Designing a nanobody against heat shock protein 15

An arginine on a helix marks this site on heat shock protein 15 from Cellvibrionales. The starting nanobody meets it with a salt bridge and hydrogen bonds, and also touches the surrounding helix and a neighbouring loop.

Target sequence: MDKVRIDKWLWAARFYKTRALAKVAVESGKIKLEGKKIKPSRQIEINDTLLIRMNFDDFIIEIKALAERRVSAARAKLLYEETPESLRQRGVERAKRQLAQSIARPTRRPNKKQRRLIHKFLES

Starting nanobody: QVQLQESGGGLVQPGGSLRLSCAASGSTSGISSMGWYRQAPGKQRELVAAISRGGITNYADSVKGRFTISRDNAKNTVYLQMNSLKPEDTAVYYCTADNTVSGVEYWGQGTQVTVSS

This is the structural model for those sequences.
Amino acid sequence: MDKVRIDKWLWAARFYKTRALAKVAVESGKIKLEGKKIKPSRQIEINDTLLIRMNFDDFIIEIKALAERRVSAARAKLLYEETPESLRQRGVERAKRQLAQSIARPTRRPNKKQRRLIHKFLES
Amino acid sequence: QVQLQESGGGLVQPGGSLRLSCAASGSTSGISSMGWYRQAPGKQRELVAAISRGGITNYADSVKGRFTISRDNAKNTVYLQMNSLKPEDTAVYYCTADNTVSGVEYWGQGTQVTVSS
Repeated sequence: MDKVRIDKWLWAARFYKTRALAKVAVESGKIKLEGKKIKPSRQIEINDTLLIRMNFDDFIIEIKALAERRVSAARAKLLYEETPESLRQRGVERAKRQLAQSIARPTRRPNKKQRRLIHKFLES
Repeated sequence: QVQLQESGGGLVQPGGSLRLSCAASGSTSGISSMGWYRQAPGKQRELVAAISRGGITNYADSVKGRFTISRDNAKNTVYLQMNSLKPEDTAVYYCTADNTVSGVEYWGQGTQVTVSS
């Protein structure tokens, strides 16, 4: 009754431009429900936790409203709430990427030690 | 269906405050979120604030810290407290409600807010 397919919800919430793209993302393992890979037809409900892998970031969100029709960008933000841990982790990863870009474009090339540091930093 | 009744608009001096109210009536059980948009002459309609049934809010950057949206679910009523009003807040303010399952959006007729010396 109060359930929606995950591929439809991802599209409705504007994570993907089309249902087909949302379906592909789920099938390719970019979406986890409560930590598990799932099928695009899997039904979700309010308070389920999703991990959504997009480009360079992993978003961990809690579903707060169901949707079966695509909503406006402003309203889409009301359908879910990113967890505090997810926000913190993305901030850390963004800082790591900015630091790595800064090191990778110095006035001189990084030596072996600096490259090992960059690699270690990006992996954490 | 759903009817939205707005109140609270008017003329106010810069730095003043107004409180907008919007009551929803009719088939309200399916309403997911309520909110306010505004449109100044010659400009596109823009979000001011929106609130979900569970209290999750979204504010336009231009009103953050000055406006507060709240909702009384039992009365199906949304409020917008507007403080520290500026001339650029002058616009017609529209109450909205939506049902994210059916995709239906409801809009009020709008209420004028004018901030002028």

Every structure here is computed, and every verdict on binding is inferred from those models without any measurement. Residues are numbered sequentially along each chain, not by an antibody scheme, and the target's arginine is Arg75. Each candidate makes one mutation in the baseline, the best nanobody so far.

1. What happens on mutating Val101 to Phe, in CDR3, where the valine rests against target Glu68? Prediction: Binding is expected to be far weaker, and no reliable pose emerges. The aromatic ring may be too large to lie against the target's loop.

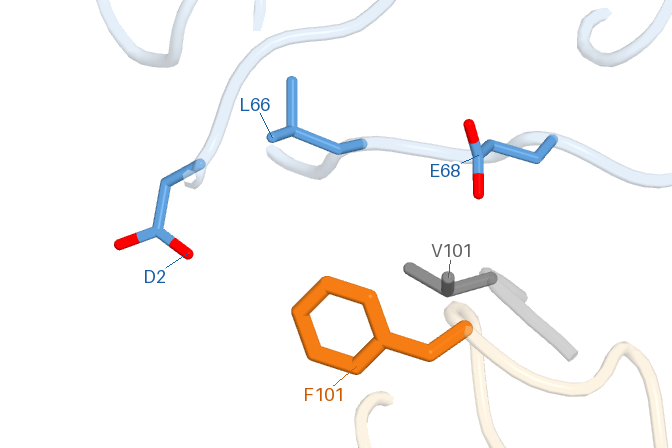
Val101 to Phe overlaid on the baseline pose, with the old side chain gray, the new one orange, and target Asp2, Leu66 and Glu68 blue. Throughout, dashed lines are the polar contacts of just the one model drawn; the text goes by what most predictions agree on, which may be fewer bonds.

2. Ser102 in CDR3 only grazes target Arg69. How does Ser102 to Ala fare? Prediction: The candidate is inferior by the score, and its placement is uncertain. So faint a contact does not explain the loss, though the hydroxyl might help organize CDR3.

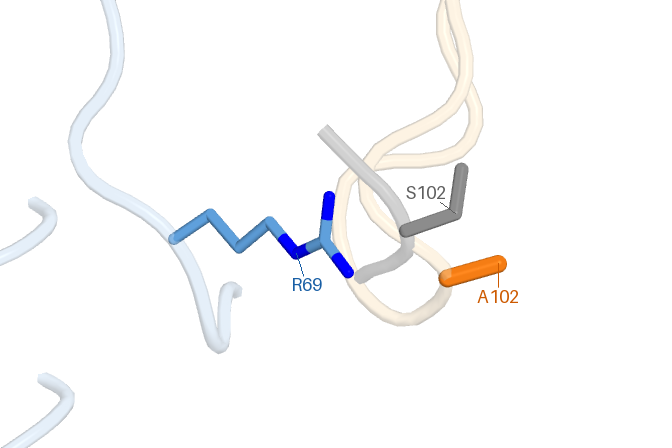
Ser102 to Ala, beside target Arg69.

3. Gly103 in CDR3 also brushes target Arg69. What follows from Gly103 to Pro? Prediction: The mutation is predicted to be very damaging, leaving no dependable pose. Proline may forbid a backbone shape that glycine allows.

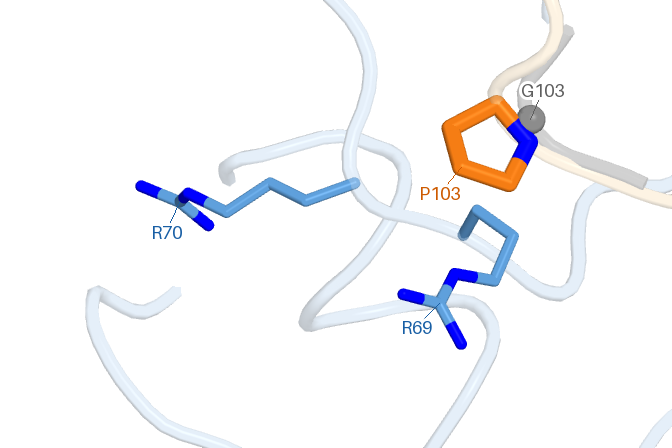
Gly103 to Pro overlaid on the baseline pose, with target Arg69 and Arg70.

4. What is the effect of Ala97 to Gly, at a CDR3 position scarcely touching target Arg75? Prediction: Predicted binding is about the same, and the baseline keeps alanine. Glycine makes the same marginal contact, so the methyl group probably adds little.

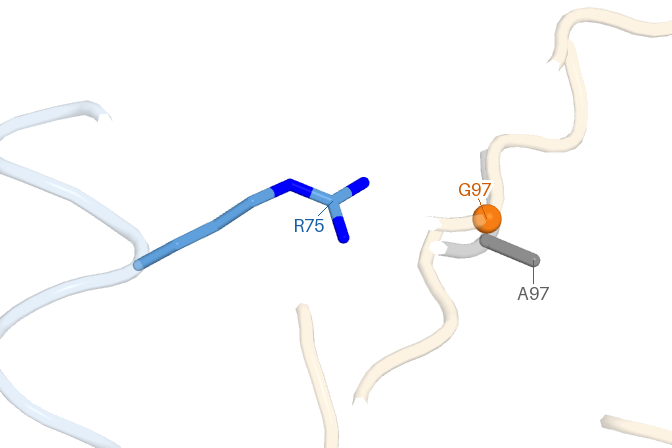
Ala97 to Gly, near target Arg75.

5. Thr100 in CDR3 hydrogen-bonds to the backbone of target Leu66, pairs backbone to backbone with Glu68 and Arg69, and lies against Ala67, Val71 and Leu79. What does Thr100 to Ser do? Prediction: It is predicted to be tolerated, with no real change, and is not adopted. Serine keeps the Leu66, Ala67 and Glu68 contacts, which suggests that the others are dispensable here.

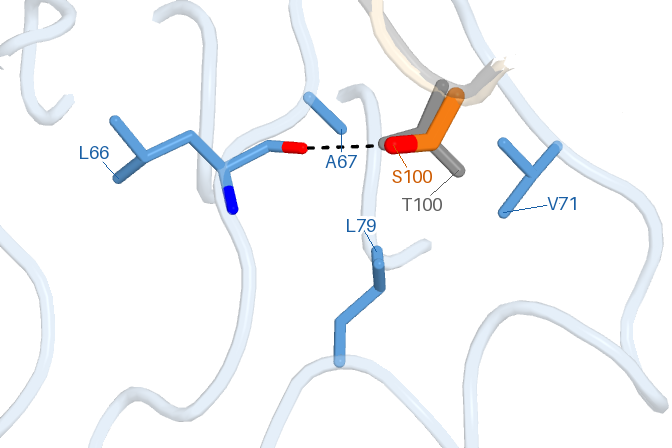
Thr100 to Ser, among target Leu66, Ala67, Val71 and Leu79.

6. Ser33 in CDR1 hydrogen-bonds to target Arg75 through both backbone and side chain. What about Ser33 to Gln? Prediction: This candidate is expected to be a weaker binder and has no trustworthy pose. Glutamine can also form hydrogen bonds, but it may be too long for the spacing.

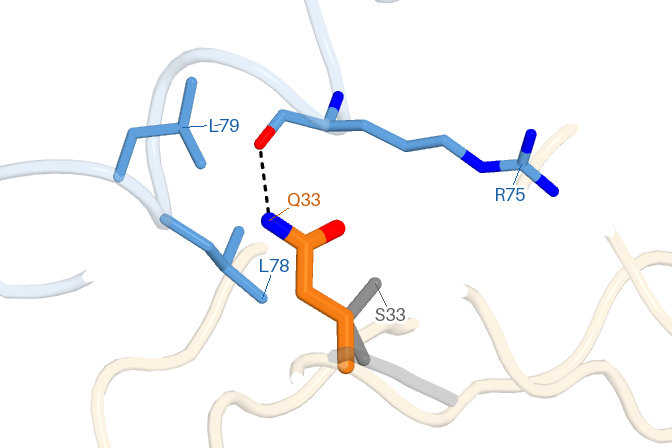
Ser33 to Gln, with target Arg75, Leu78 and Leu79.

7. How does Ser102 to Arg compare, given the serine's light touch on target Arg69? Prediction: Predicted binding is weaker, with no clear docking arrangement. Charge repulsion is possible, but alanine also lost ground, so the shared cause may be the loss of serine itself.

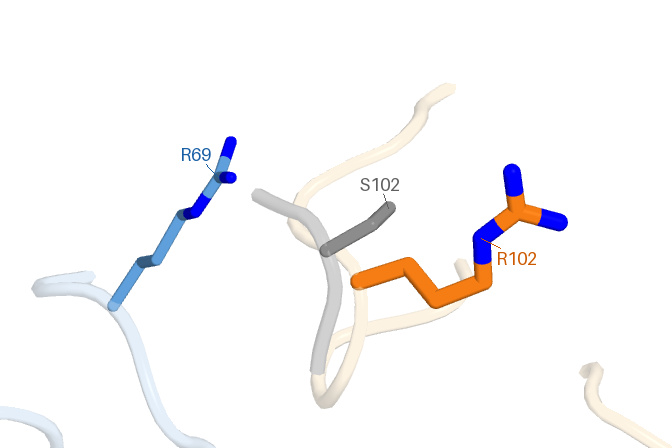
Ser102 to Arg, beside target Arg69.

8. Ile56 in CDR2 sits against target Lys64 and Leu78. What comes of Ile56 to Lys? Prediction: The candidate is far inferior by the score and cannot be placed reliably. A positive charge probably suits neither the nonpolar leucine nor the like-charged lysine.

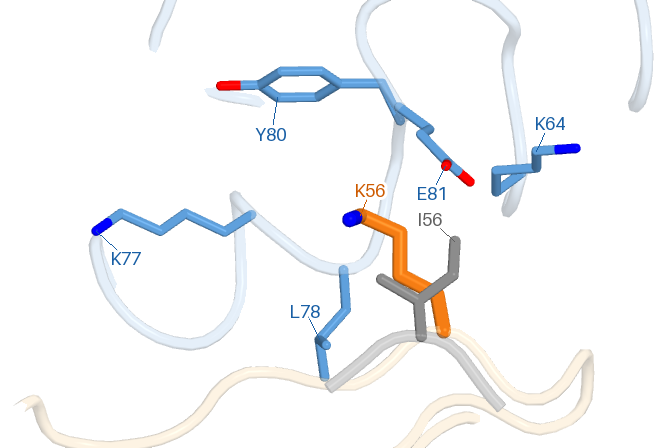
Ile56 to Lys, with target Lys64, Leu78 and Glu81.

9. What of Thr100 to Pro, where threonine bonds to the target loop at Leu66, Glu68 and Arg69 and touches Ala67, Val71 and Leu79? Prediction: The mutation is predicted to be advantageous and enters the baseline. Proline retains the Ala67 packing and the backbone bonds with Glu68 and Arg69, while giving up the Leu66, Val71 and Leu79 contacts. Its ring may hold CDR3 in a shape ready to pair with the loop, outweighing those losses.

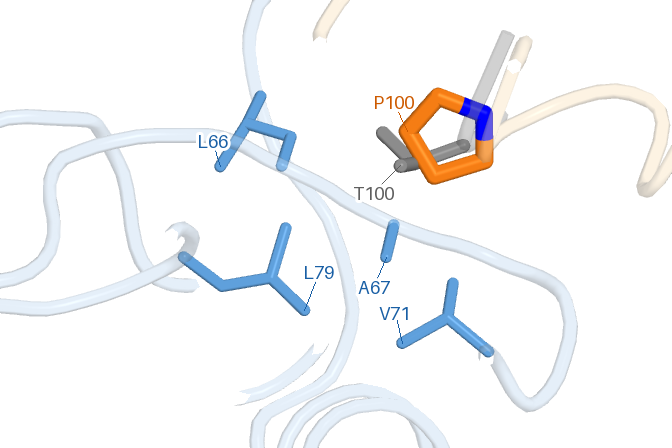
Thr100 to Pro, among target Leu66, Ala67, Val71 and Leu79.

10. Binder Ala97 lies at the fringe of target Arg75. How is Ala97 to Lys received? Prediction: A much weaker binder is expected, and no convincing pose is found. The long side chain may crowd the base of CDR3, and its charge could add repulsion.

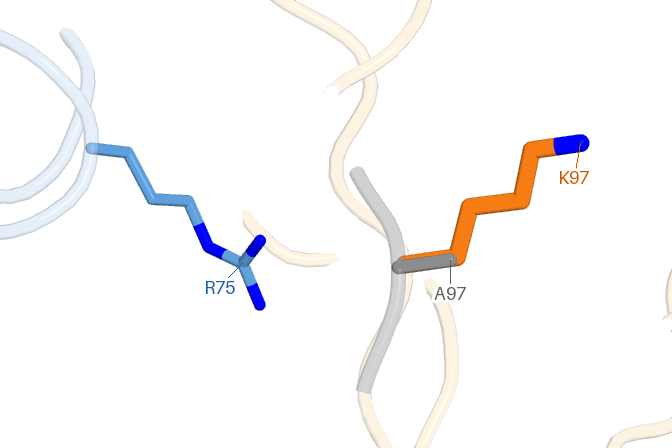
Ala97 to Lys overlaid on the baseline pose, near target Arg75.

11. What does Gly103 to Phe bring, where glycine just reaches target Arg69? Prediction: Predicted binding is far weaker, with the pose unresolved. Taken with the proline result at this position, this suggests a need for glycine's flexibility or small size.

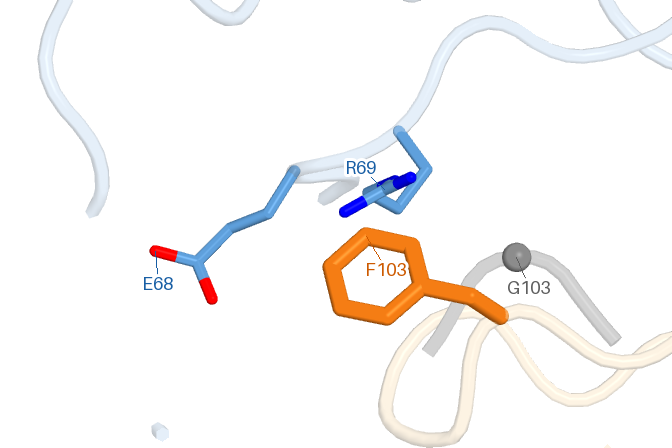
Gly103 to Phe overlaid on the baseline pose, with target Glu68 and Arg69.

12. Ser52 in CDR2 makes glancing contact with target Leu78. What results from Ser52 to Tyr? Prediction: By the score it is far inferior, and the complex is poorly defined. There is probably no room for a ring against the target's helix.

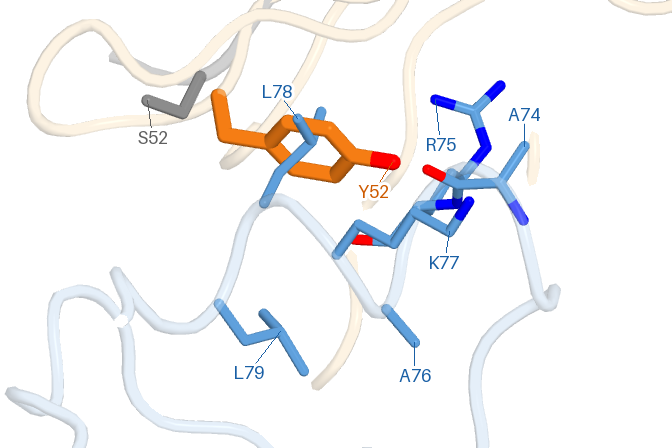
Ser52 to Tyr overlaid on the baseline pose, with target Ala74 through Leu79.

13. Asp98 in CDR3 presses against target Arg75 and forms a salt bridge with it. How does Asp98 to Leu turn out? Prediction: It is predicted to be severely damaging, with no credible pose. Leucine has a similar shape but no charge, so losing the salt bridge is the likely cause.

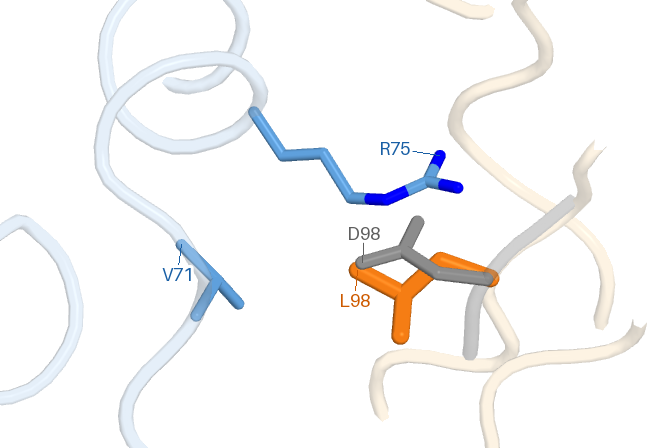
Asp98 to Leu overlaid on the baseline pose, with target Val71 and Arg75.

14. What happens with Ala97 to Glu, where alanine hardly meets target Arg75? Prediction: Modelled binding is much weaker, and the nanobody's position is uncertain. Both charges fare badly here while glycine is tolerated, which points to a limit on size.

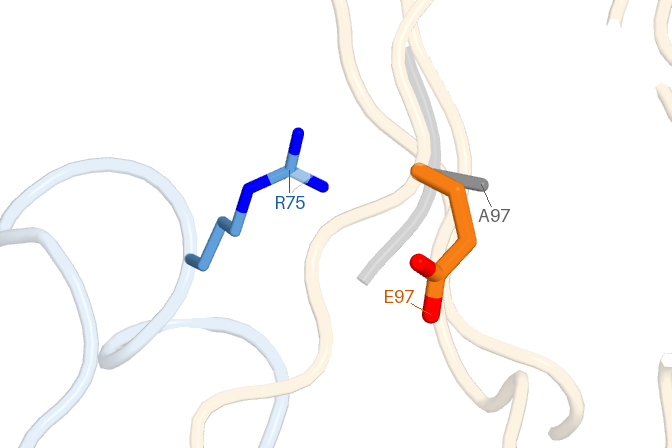
Ala97 to Glu overlaid on the baseline pose, near target Arg75.

15. How does Ile56 to Leu fare, reshaping the side chain that leans on target Lys64 and Leu78? Prediction: The candidate is superior by the score and becomes the baseline, with Pro100 retained. Leucine keeps both contacts and reaches target Glu81, while binder Val101 regains its packing against target Glu68. Moving the branch point probably improves the fit while preserving nonpolar character.

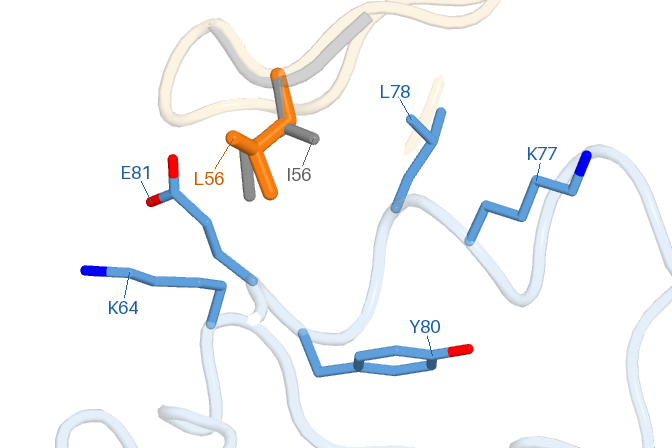
Ile56 to Leu, with target Lys64, Leu78 and Glu81.

16. What follows from Ser52 to Arg, where serine skims target Leu78? Prediction: This is expected to be a far weaker binder, without a settled pose. As with tyrosine, bulk is a plausible cause.

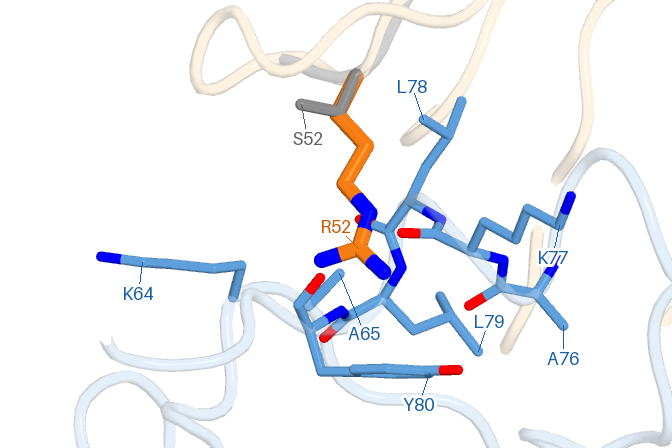
Ser52 to Arg overlaid on the baseline pose, with target Lys64, Lys77 and Leu78.

17. And Ser52 to Leu, which puts a nonpolar side chain at that same slight contact with target Leu78? Prediction: Predicted binding is much weaker, and no reliable complex forms in the model. Aromatic, charged and aliphatic replacements all do poorly, suggesting that the position needs serine's small size or its hydroxyl.

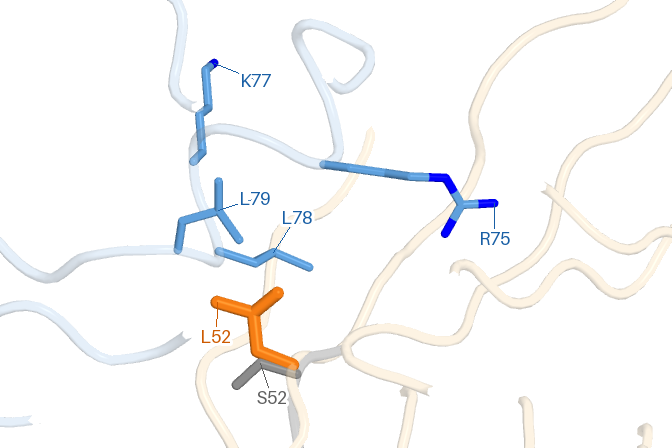
Ser52 to Leu overlaid on the baseline pose, with target Arg75, Leu78 and Leu79.

18. Ser32 in CDR1 is in faint contact with target Ala65. What does Ser32 to Asn do? Prediction: Predicted binding is stronger, and the mutation joins the baseline. Asparagine settles against target Ala65 and hydrogen-bonds to the backbone of Leu78. Elsewhere, binder Pro100 gains packing against target Leu79, and binder Ser33 loses a hydrogen bond to target Arg75. The longer amide probably spans a gap that serine cannot.

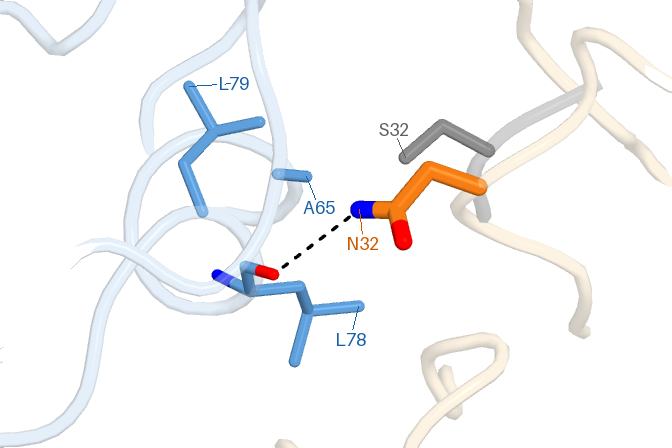
Ser32 to Asn, with target Ala65, Leu78 and Leu79.

The best design overall combines Ser32 to Asn, Ile56 to Leu and Thr100 to Pro. It is far superior to the start by the score, and its interface is modelled with confidence.

Final nanobody: QVQLQESGGGLVQPGGSLRLSCAASGSTSGINSMGWYRQAPGKQRELVAAISRGGLTNYADSVKGRFTISRDNAKNTVYLQMNSLKPEDTAVYYCTADNPVSGVEYWGQGTQVTVSS

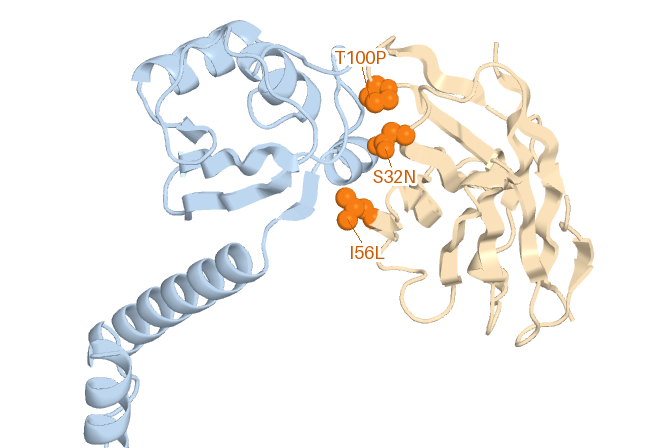
The whole final complex, with the target pale blue, the binder pale orange and the mutated side chains as orange spheres.

The predictions favor a binder that surrounds target Arg75 with acidic and polar groups. In the final model, binder Asp98 and Glu105 form salt bridges with it, and Thr96 adds a hydrogen bond. On the same helix, target Ala74 receives packing from framework Leu47 and a hydrogen bond to its backbone from binder Asn58. Of these binder positions, only Asp98 is tested by mutation.

Around that centre, the predictions favor asparagine at 32 to reach the target's Leu78 backbone, nonpolar leucine at 56 against target Lys64, Leu78 and Glu81, and rigid proline at 100 along the target's loop. They favor keeping binder Ser33, Ser52, Ala97 and Gly103 small, and retaining serine at 102. They argue against removing the charge of Asp98, placing lysine at 56, or putting an aromatic ring in place of Val101, which rests against target Met1 in the final model.